Biochemist: The target is an ankyrin repeat protein from Megamimivirinae.

Target sequence: MYYAVINENNQQSYMGNELSNHFIYFADLENICQLLCCGNKIVEVVKYNTDNITKICDGVYKSDNVEFGKEYNMNNIIDFQDLMNLGFIPHYNIINWCYDYNYIDLLMHIIKNKNIITKN

Starting minibinder: HNPFDPMTGAQLEAALKDLLEQMEELAEVMETAKKRQKNRFRRYKEAVAAGDTKKAEKVKGEIAFAEKTYAQLEGHWGDFEIELQQILDAMA

Folding the sequences together gives this model.
């Protein structure tokens, strides 16, 4: 199962610039933290163009005609726990990401349970 | 009422160690947030100097949003300080 990190407009941006108007970057849960810079919510990828897929690095891809499924809002600890049960590997960069989007409850949860994060 | 009063000396020492580790982690987060805010102020000044009013307003909004988040962390730091005093009182 693949996932993407997108903004509130269901687009991806980097340093304030939209990345593409028709290509979407996505990854498996083991590598999705590499895409945290792209937005503020994690979503399932339920469909993509298998004939136009590009490998960016191990477990990270881009394609067009991408369709999204279930959204995981990291302002909700239950959604984080659901992702953890599915194999999400939170890397240290999630801390700054939580700060940037005001995900304070998750941030404090991580601080109180810091064995759950992995250094890059 | 002090929730740490029933604890043994060994339990209090473990609680103190855990709290100090959590406080150290939050302090690192808050220090990183301060450094990133300094960078936002620099980006704001550069945008103003370049006459890029759209970028200046965007960065000004980022500064305001980050200040709100920092204030929430200051609240949690205050909660840690209260807990620390409660543990120290129970150890006395």
């Amino acid at each position: 199962m693949y996932y993407a990190v997108i903004n509130e407009n269901n687009q991806q941006s980097y340093m304030g610039n939209e990345l593409s108007n028709h290509f979407i970057y996505f990854a498996d849960l083991e590598n999705i933290c590499q895409l945290l810079c792209c937005g503020n919510k994690i979503v399932e990828v339920v469909k993509y163009n298998t004939d136009n897929i590009t490998k960016i690095c191990d477990g990270v891809y881009k394609s067009d005609n991408v369709e999204f499924g279930k959204e995981y809002n990291m302002n909700n600890i239950i959604d984080f726990q659901d992702l953890m049960n599915l194999g999400f590997i939170p890397h240290y960069n999630i801390i700054n990401w939580c700060y940037d989007y005001n995900y304070i409850d998750l941030l404090m949860h991580i601080i109180k349970n810091k064995n759950i994060i992995t250094k890059n | 009422h002090n929730p740490f009063d029933p604890m043994t000396g060994a339990q209090l020492e473990a609680a103190l160690k855990d709290l100090l580790e959590q406080m150290e982690e939050l302090a690192e987060v808050m220090e990183t947030a301060k450094k990133r805010q300094k960078n936002r102020f620099r980006r704001y000044k550069e945008a103003v100097a370049a006459g890029d009013t759209k970028k200046a307003e965007k960065v000004k909004g980022e500064i305001a949003f980050a200040e709100k988040t920092y204030a929430q962390l200051e609240g949690h730091w205050g909660d840690f300080e209260i807990e620390l005093q409660q543990i120290l009182d129970a150890m006395a």

Structural biologist: All structures and binding outcomes here are computed rather than measured.

Biochemist: Does swapping A to L at position 33 leave the binder's affinity intact?

Structural biologist: No, predicted affinity drops. A33, in the binder's first helix, rests against target Y99. Leucine keeps that contact, so its extra bulk may fit poorly beside the ring. The starting design remains the baseline.

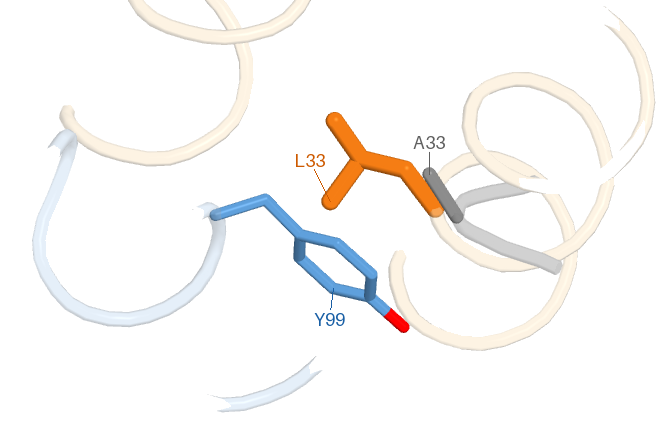
A to L at position 33 beside target Y99, with the old side chain gray, the new one orange and target residues blue. Only one of the repeated predictions is pictured each time, with dashes for its possible hydrogen bonds; a bond that most other predictions lack is treated as absent in the text.

Biochemist: What does A to F at position 33 do to predicted binding?

Structural biologist: Decline. Phenylalanine also touches target Y99, but binder L26 loses contact with target M108. A large ring here may push the helix out of place.

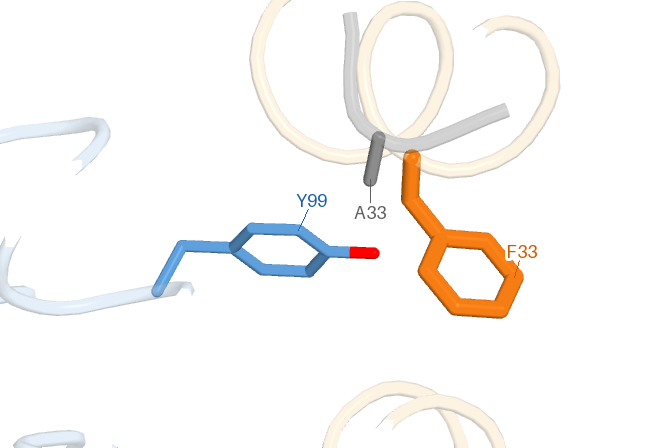
A to F at position 33, with target Y99.

Biochemist: How does E to I at position 25 affect binding strength?

Structural biologist: Predicted strength increases. This first-helix glutamate touches target I111, while isoleucine reaches both I111 and K114. Binder D18 gains a salt bridge to K114, binder E21 settles against that lysine, and binder T69 meets target I104. A hydrophobic side chain probably suits I111 and the lysine's carbon chain better. This variant becomes the baseline.

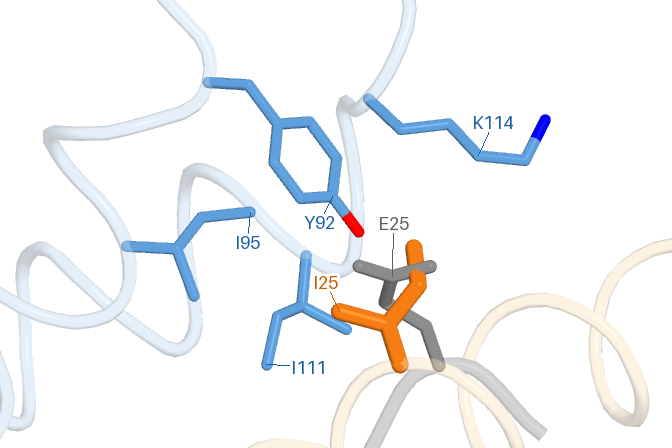
E to I at position 25, with target Y92, I95, I111 and K114.

Biochemist: Does L to Q at position 26 enhance binding?

Structural biologist: No, modelled binding is essentially unaltered. Leucine touches target M108 and I111; the polar glutamine keeps only I111. Binder D18, I25 and T69 lose contact with target K114, I111 and I104, respectively, while binder L73 gains target L107, perhaps compensating. The baseline stays.

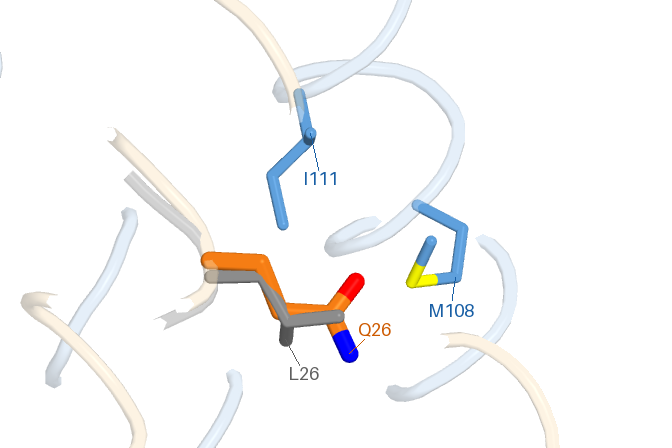
L to Q at position 26, with target M108 and I111.

Biochemist: Might the variant with Q to F at position 72 bind more poorly?

Structural biologist: Yes, poorer binding is expected. Q72, in the binder's second helix, hydrogen-bonds to target N102 and lies against I104. Phenylalanine retains only the I104 contact, and its ring may be a poor neighbor for the polar asparagine.

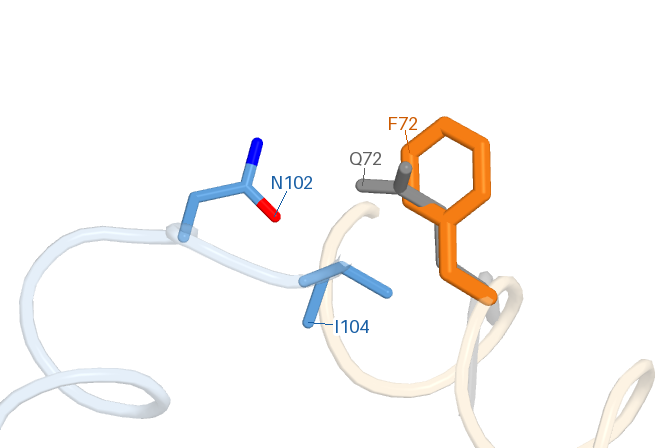
Q to F at position 72, with target N102 and I104.

Biochemist: Does affinity hold with A to W at position 33?

Structural biologist: No, computed affinity falls. Unlike alanine, tryptophan makes no lasting contact with target Y99. Together with leucine and phenylalanine, it suggests there is room only for something small.

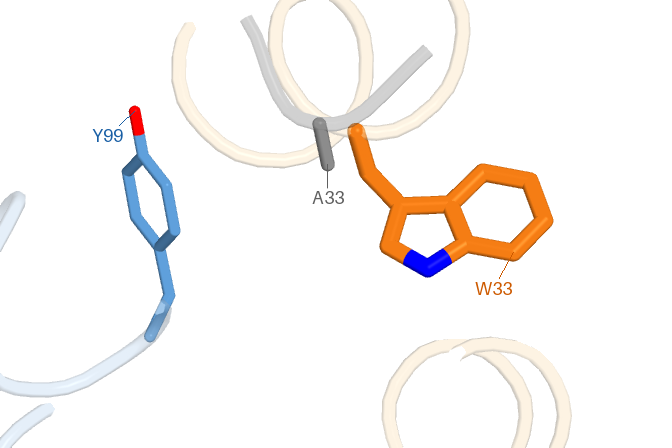
A to W at position 33, with target Y99.

Biochemist: Give me a verdict on the predicted effect of F to T at position 65.

Structural biologist: None. The second-helix phenylalanine lies against target Y101 and N102, whereas threonine has no steady partner, and binder Q72 loses its hydrogen bond to N102. These contacts seem dispensable, though the baseline keeps F65.

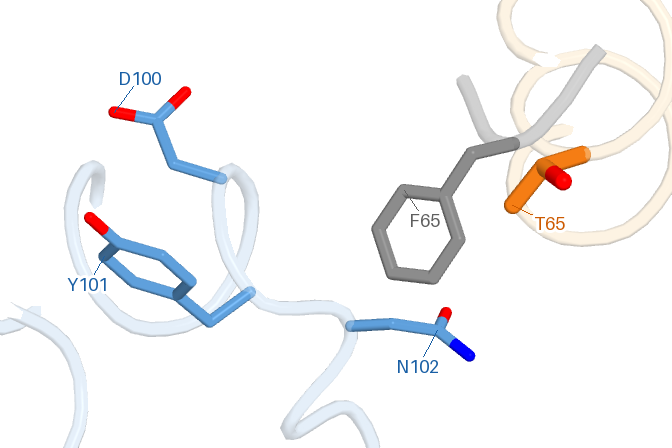
F to T at position 65, with target D100, Y101 and N102.

Biochemist: What is the impact of T to W at position 69?

Structural biologist: Predicted binding strength decreases. Threonine sits against target Y99, N102 and I104, hydrogen-bonding to N102. Tryptophan reaches target L107 but gives up I104 and that bond. Binder V29 and L73 lose target Y99, and binder Q72 loses its hydrogen bond. Although binder R36 and H76 gain contacts, the bulky ring probably disrupts a close fit.

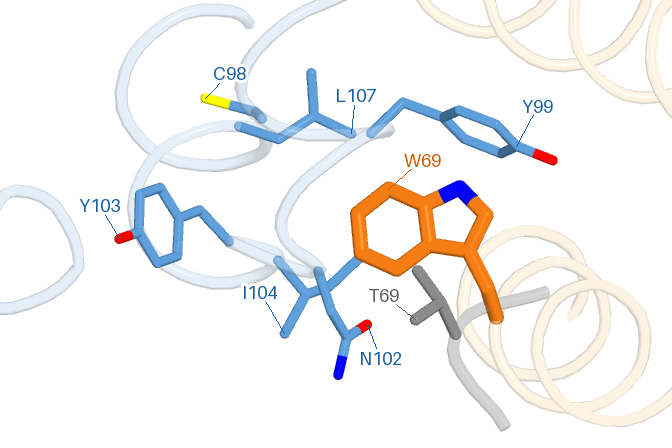
T to W at position 69, with target Y99, N102, I104, L107 and their neighbors.

Biochemist: Does Q to L at position 22 enhance binding?

Structural biologist: No, it reduces predicted binding. Either residue touches target I111 and K112, but binder D18, L26 and V29 lose contact with target K114, I111 and Y99, respectively. The first helix may sit differently.

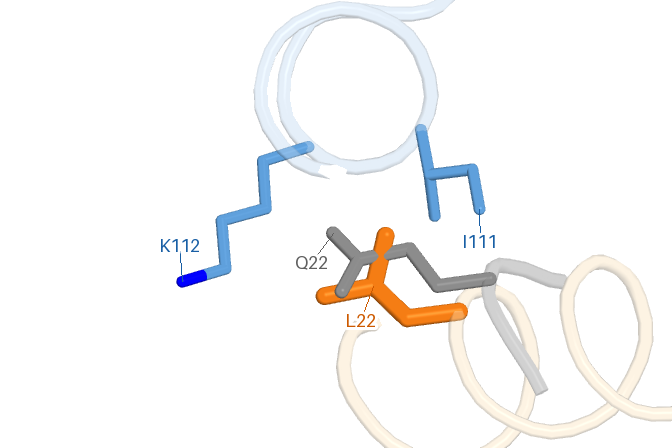
Q to L at position 22, with target I111 and K112.

Biochemist: Would you expect poorer binding from E to D at position 21?

Structural biologist: No, similar binding is expected. Both acids lie against target K114 and form a salt bridge with it, so the shorter one apparently reaches well enough. The baseline keeps E21.

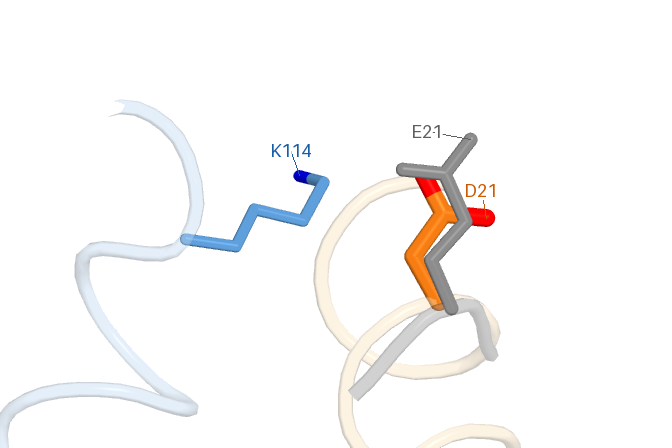
E to D at position 21, with target K114.

Biochemist: Does Q to R at position 22 leave affinity intact?

Structural biologist: No, modelled affinity drops. Arginine still touches target I111 and K112, but binder F80 loses K112 and binder Q72 loses its bond to target N102. A positive charge beside lysine may hurt, though leucine's decline suggests that glutamine's particular fit matters too.

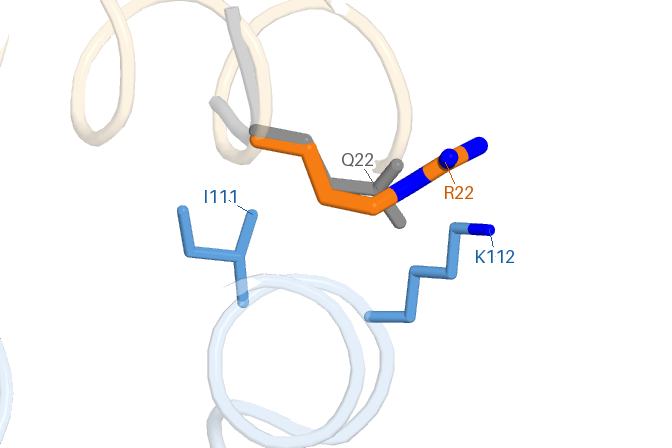
Q to R at position 22, with target I111 and K112.

Biochemist: Describe the predicted consequence of Y to D at position 70.

Structural biologist: Improvement. This second-helix tyrosine only grazes target Y99, whereas aspartate hydrogen-bonds to it. A carboxylate is a good acceptor for a tyrosine hydroxyl, which plausibly explains the gain. D70 joins I25 in the baseline.

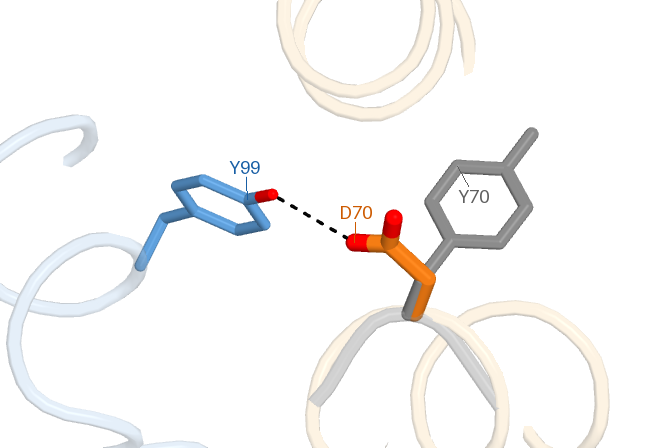
Y to D at position 70, with target Y99.

Biochemist: What does D to L at position 18 do to binding strength?

Structural biologist: Computed strength is about the same. Aspartate's salt bridge to target K114 disappears, and leucine finds no lasting contact. Binder E21 may be enough to pair with that lysine. The swap is not kept.

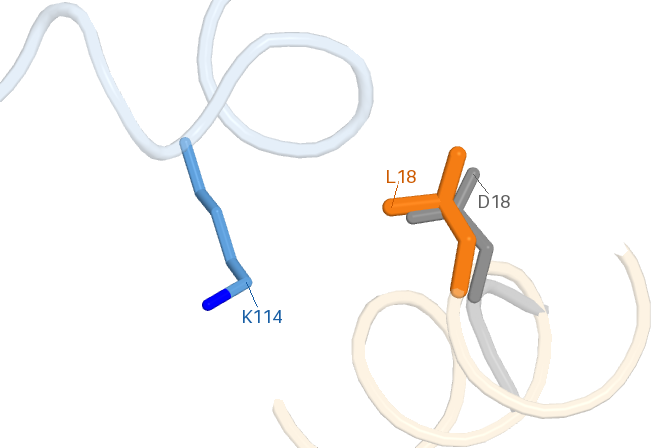
D to L at position 18, with target K114.

Biochemist: With D70 in the baseline, does Q to L at position 22 enhance binding?

Structural biologist: No, predicted binding is again reduced. Leucine keeps target I111 and K112, but binder D18, L26 and V29 lose the same contacts as before. The second-helix change does not appear to relieve this disturbance.

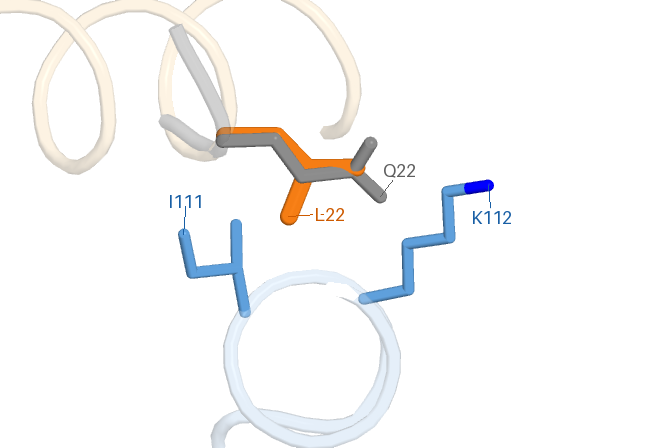
Q to L at position 22, with target I111 and K112.

Biochemist: Might K to Q at position 68 weaken binding?

Structural biologist: No, binding is predicted to be similar. Neither side chain steadily engages the target from this second-helix position. Binder Q72 loses its hydrogen bond to target N102, again without evident cost. The baseline stands.

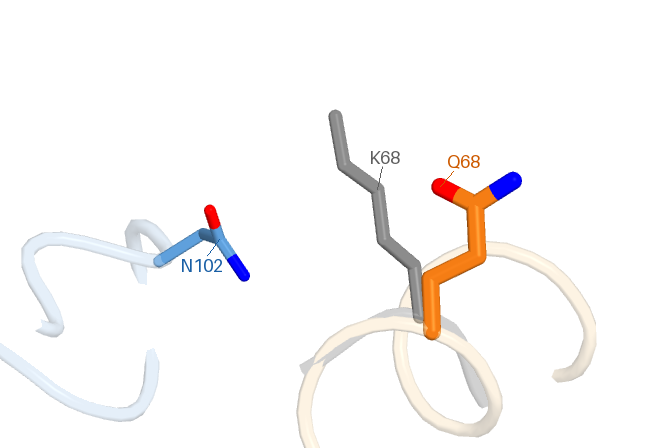
K to Q at position 68, with target N102.

Biochemist: Is affinity preserved with I to P at position 25?

Structural biologist: No, predicted affinity drops. Proline keeps target I111 but loses K114, and binder D18 loses its salt bridge. Proline has less reach and lacks the backbone hydrogen-bond donor a helix uses, so it may also distort this stretch.

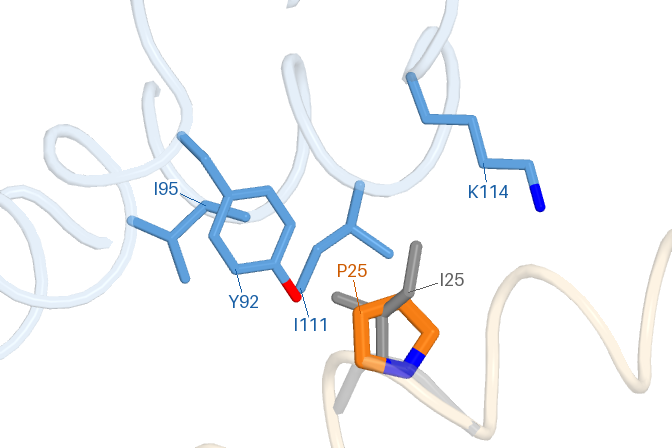
I to P at position 25, with target Y92, I95, I111 and K114.

Biochemist: What is predicted for R to K at position 36?

Structural biologist: Improvement. Lysine preserves this first-helix arginine's salt bridge to target D100 and adds a hydrogen bond to target N96. Its compact charged tip may fit between the two more easily. The swap enters the baseline.

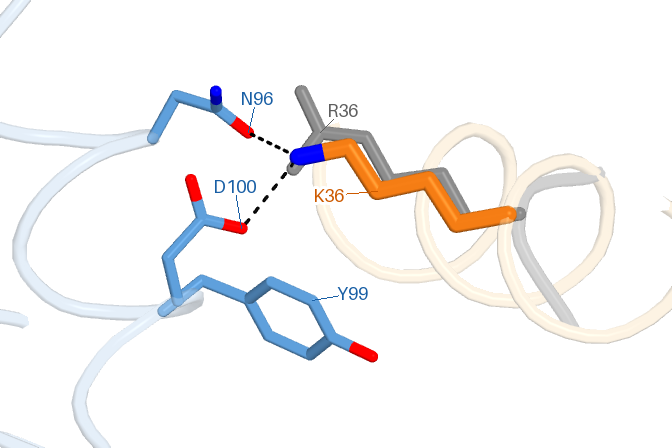
R to K at position 36, with target N96, Y99 and D100.

Biochemist: Which variant ranks best overall?

Structural biologist: The one combining E to I at position 25, Y to D at position 70 and R to K at position 36. It is predicted to bind far better than the start, and its interface is modelled with confidence.

Final sequence: HNPFDPMTGAQLEAALKDLLEQMEILAEVMETAKKKQKNRFRRYKEAVAAGDTKKAEKVKGEIAFAEKTDAQLEGHWGDFEIELQQILDAMA

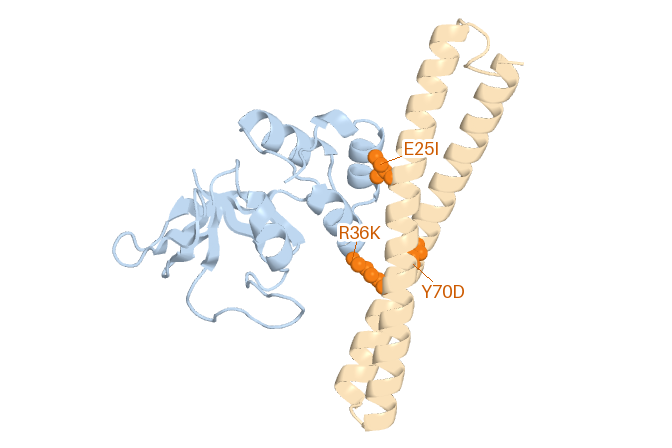
The final complex, with the target pale blue, the binder pale orange and side chains that differ from the start as orange spheres.

Biochemist: What does this target want from a binder?

Structural biologist: The predictions favor hydrophobic packing bordered by well-placed polar groups. On the binder's first helix, I25 and L26 cover the target patch of M108, I111 and K114, with glutamine preferred at 22 beside them. Binder V29 and a small A33 meet target Y99, and lysine at 36 links target N96 and D100.

On the second helix, they favor a compact threonine at 69 and glutamine at 72 near target N102, and a hydrogen-bond acceptor, aspartate, at 70 for target Y99. Binder L73, H76 and F80 extend the packing, though no variant tests them. Positions 18, 21, 26, 65 and 68 each tolerate the one swap tried. The predictions argue against bulk at 33 or 69, phenylalanine at 72, leucine or arginine at 22, and proline at 25.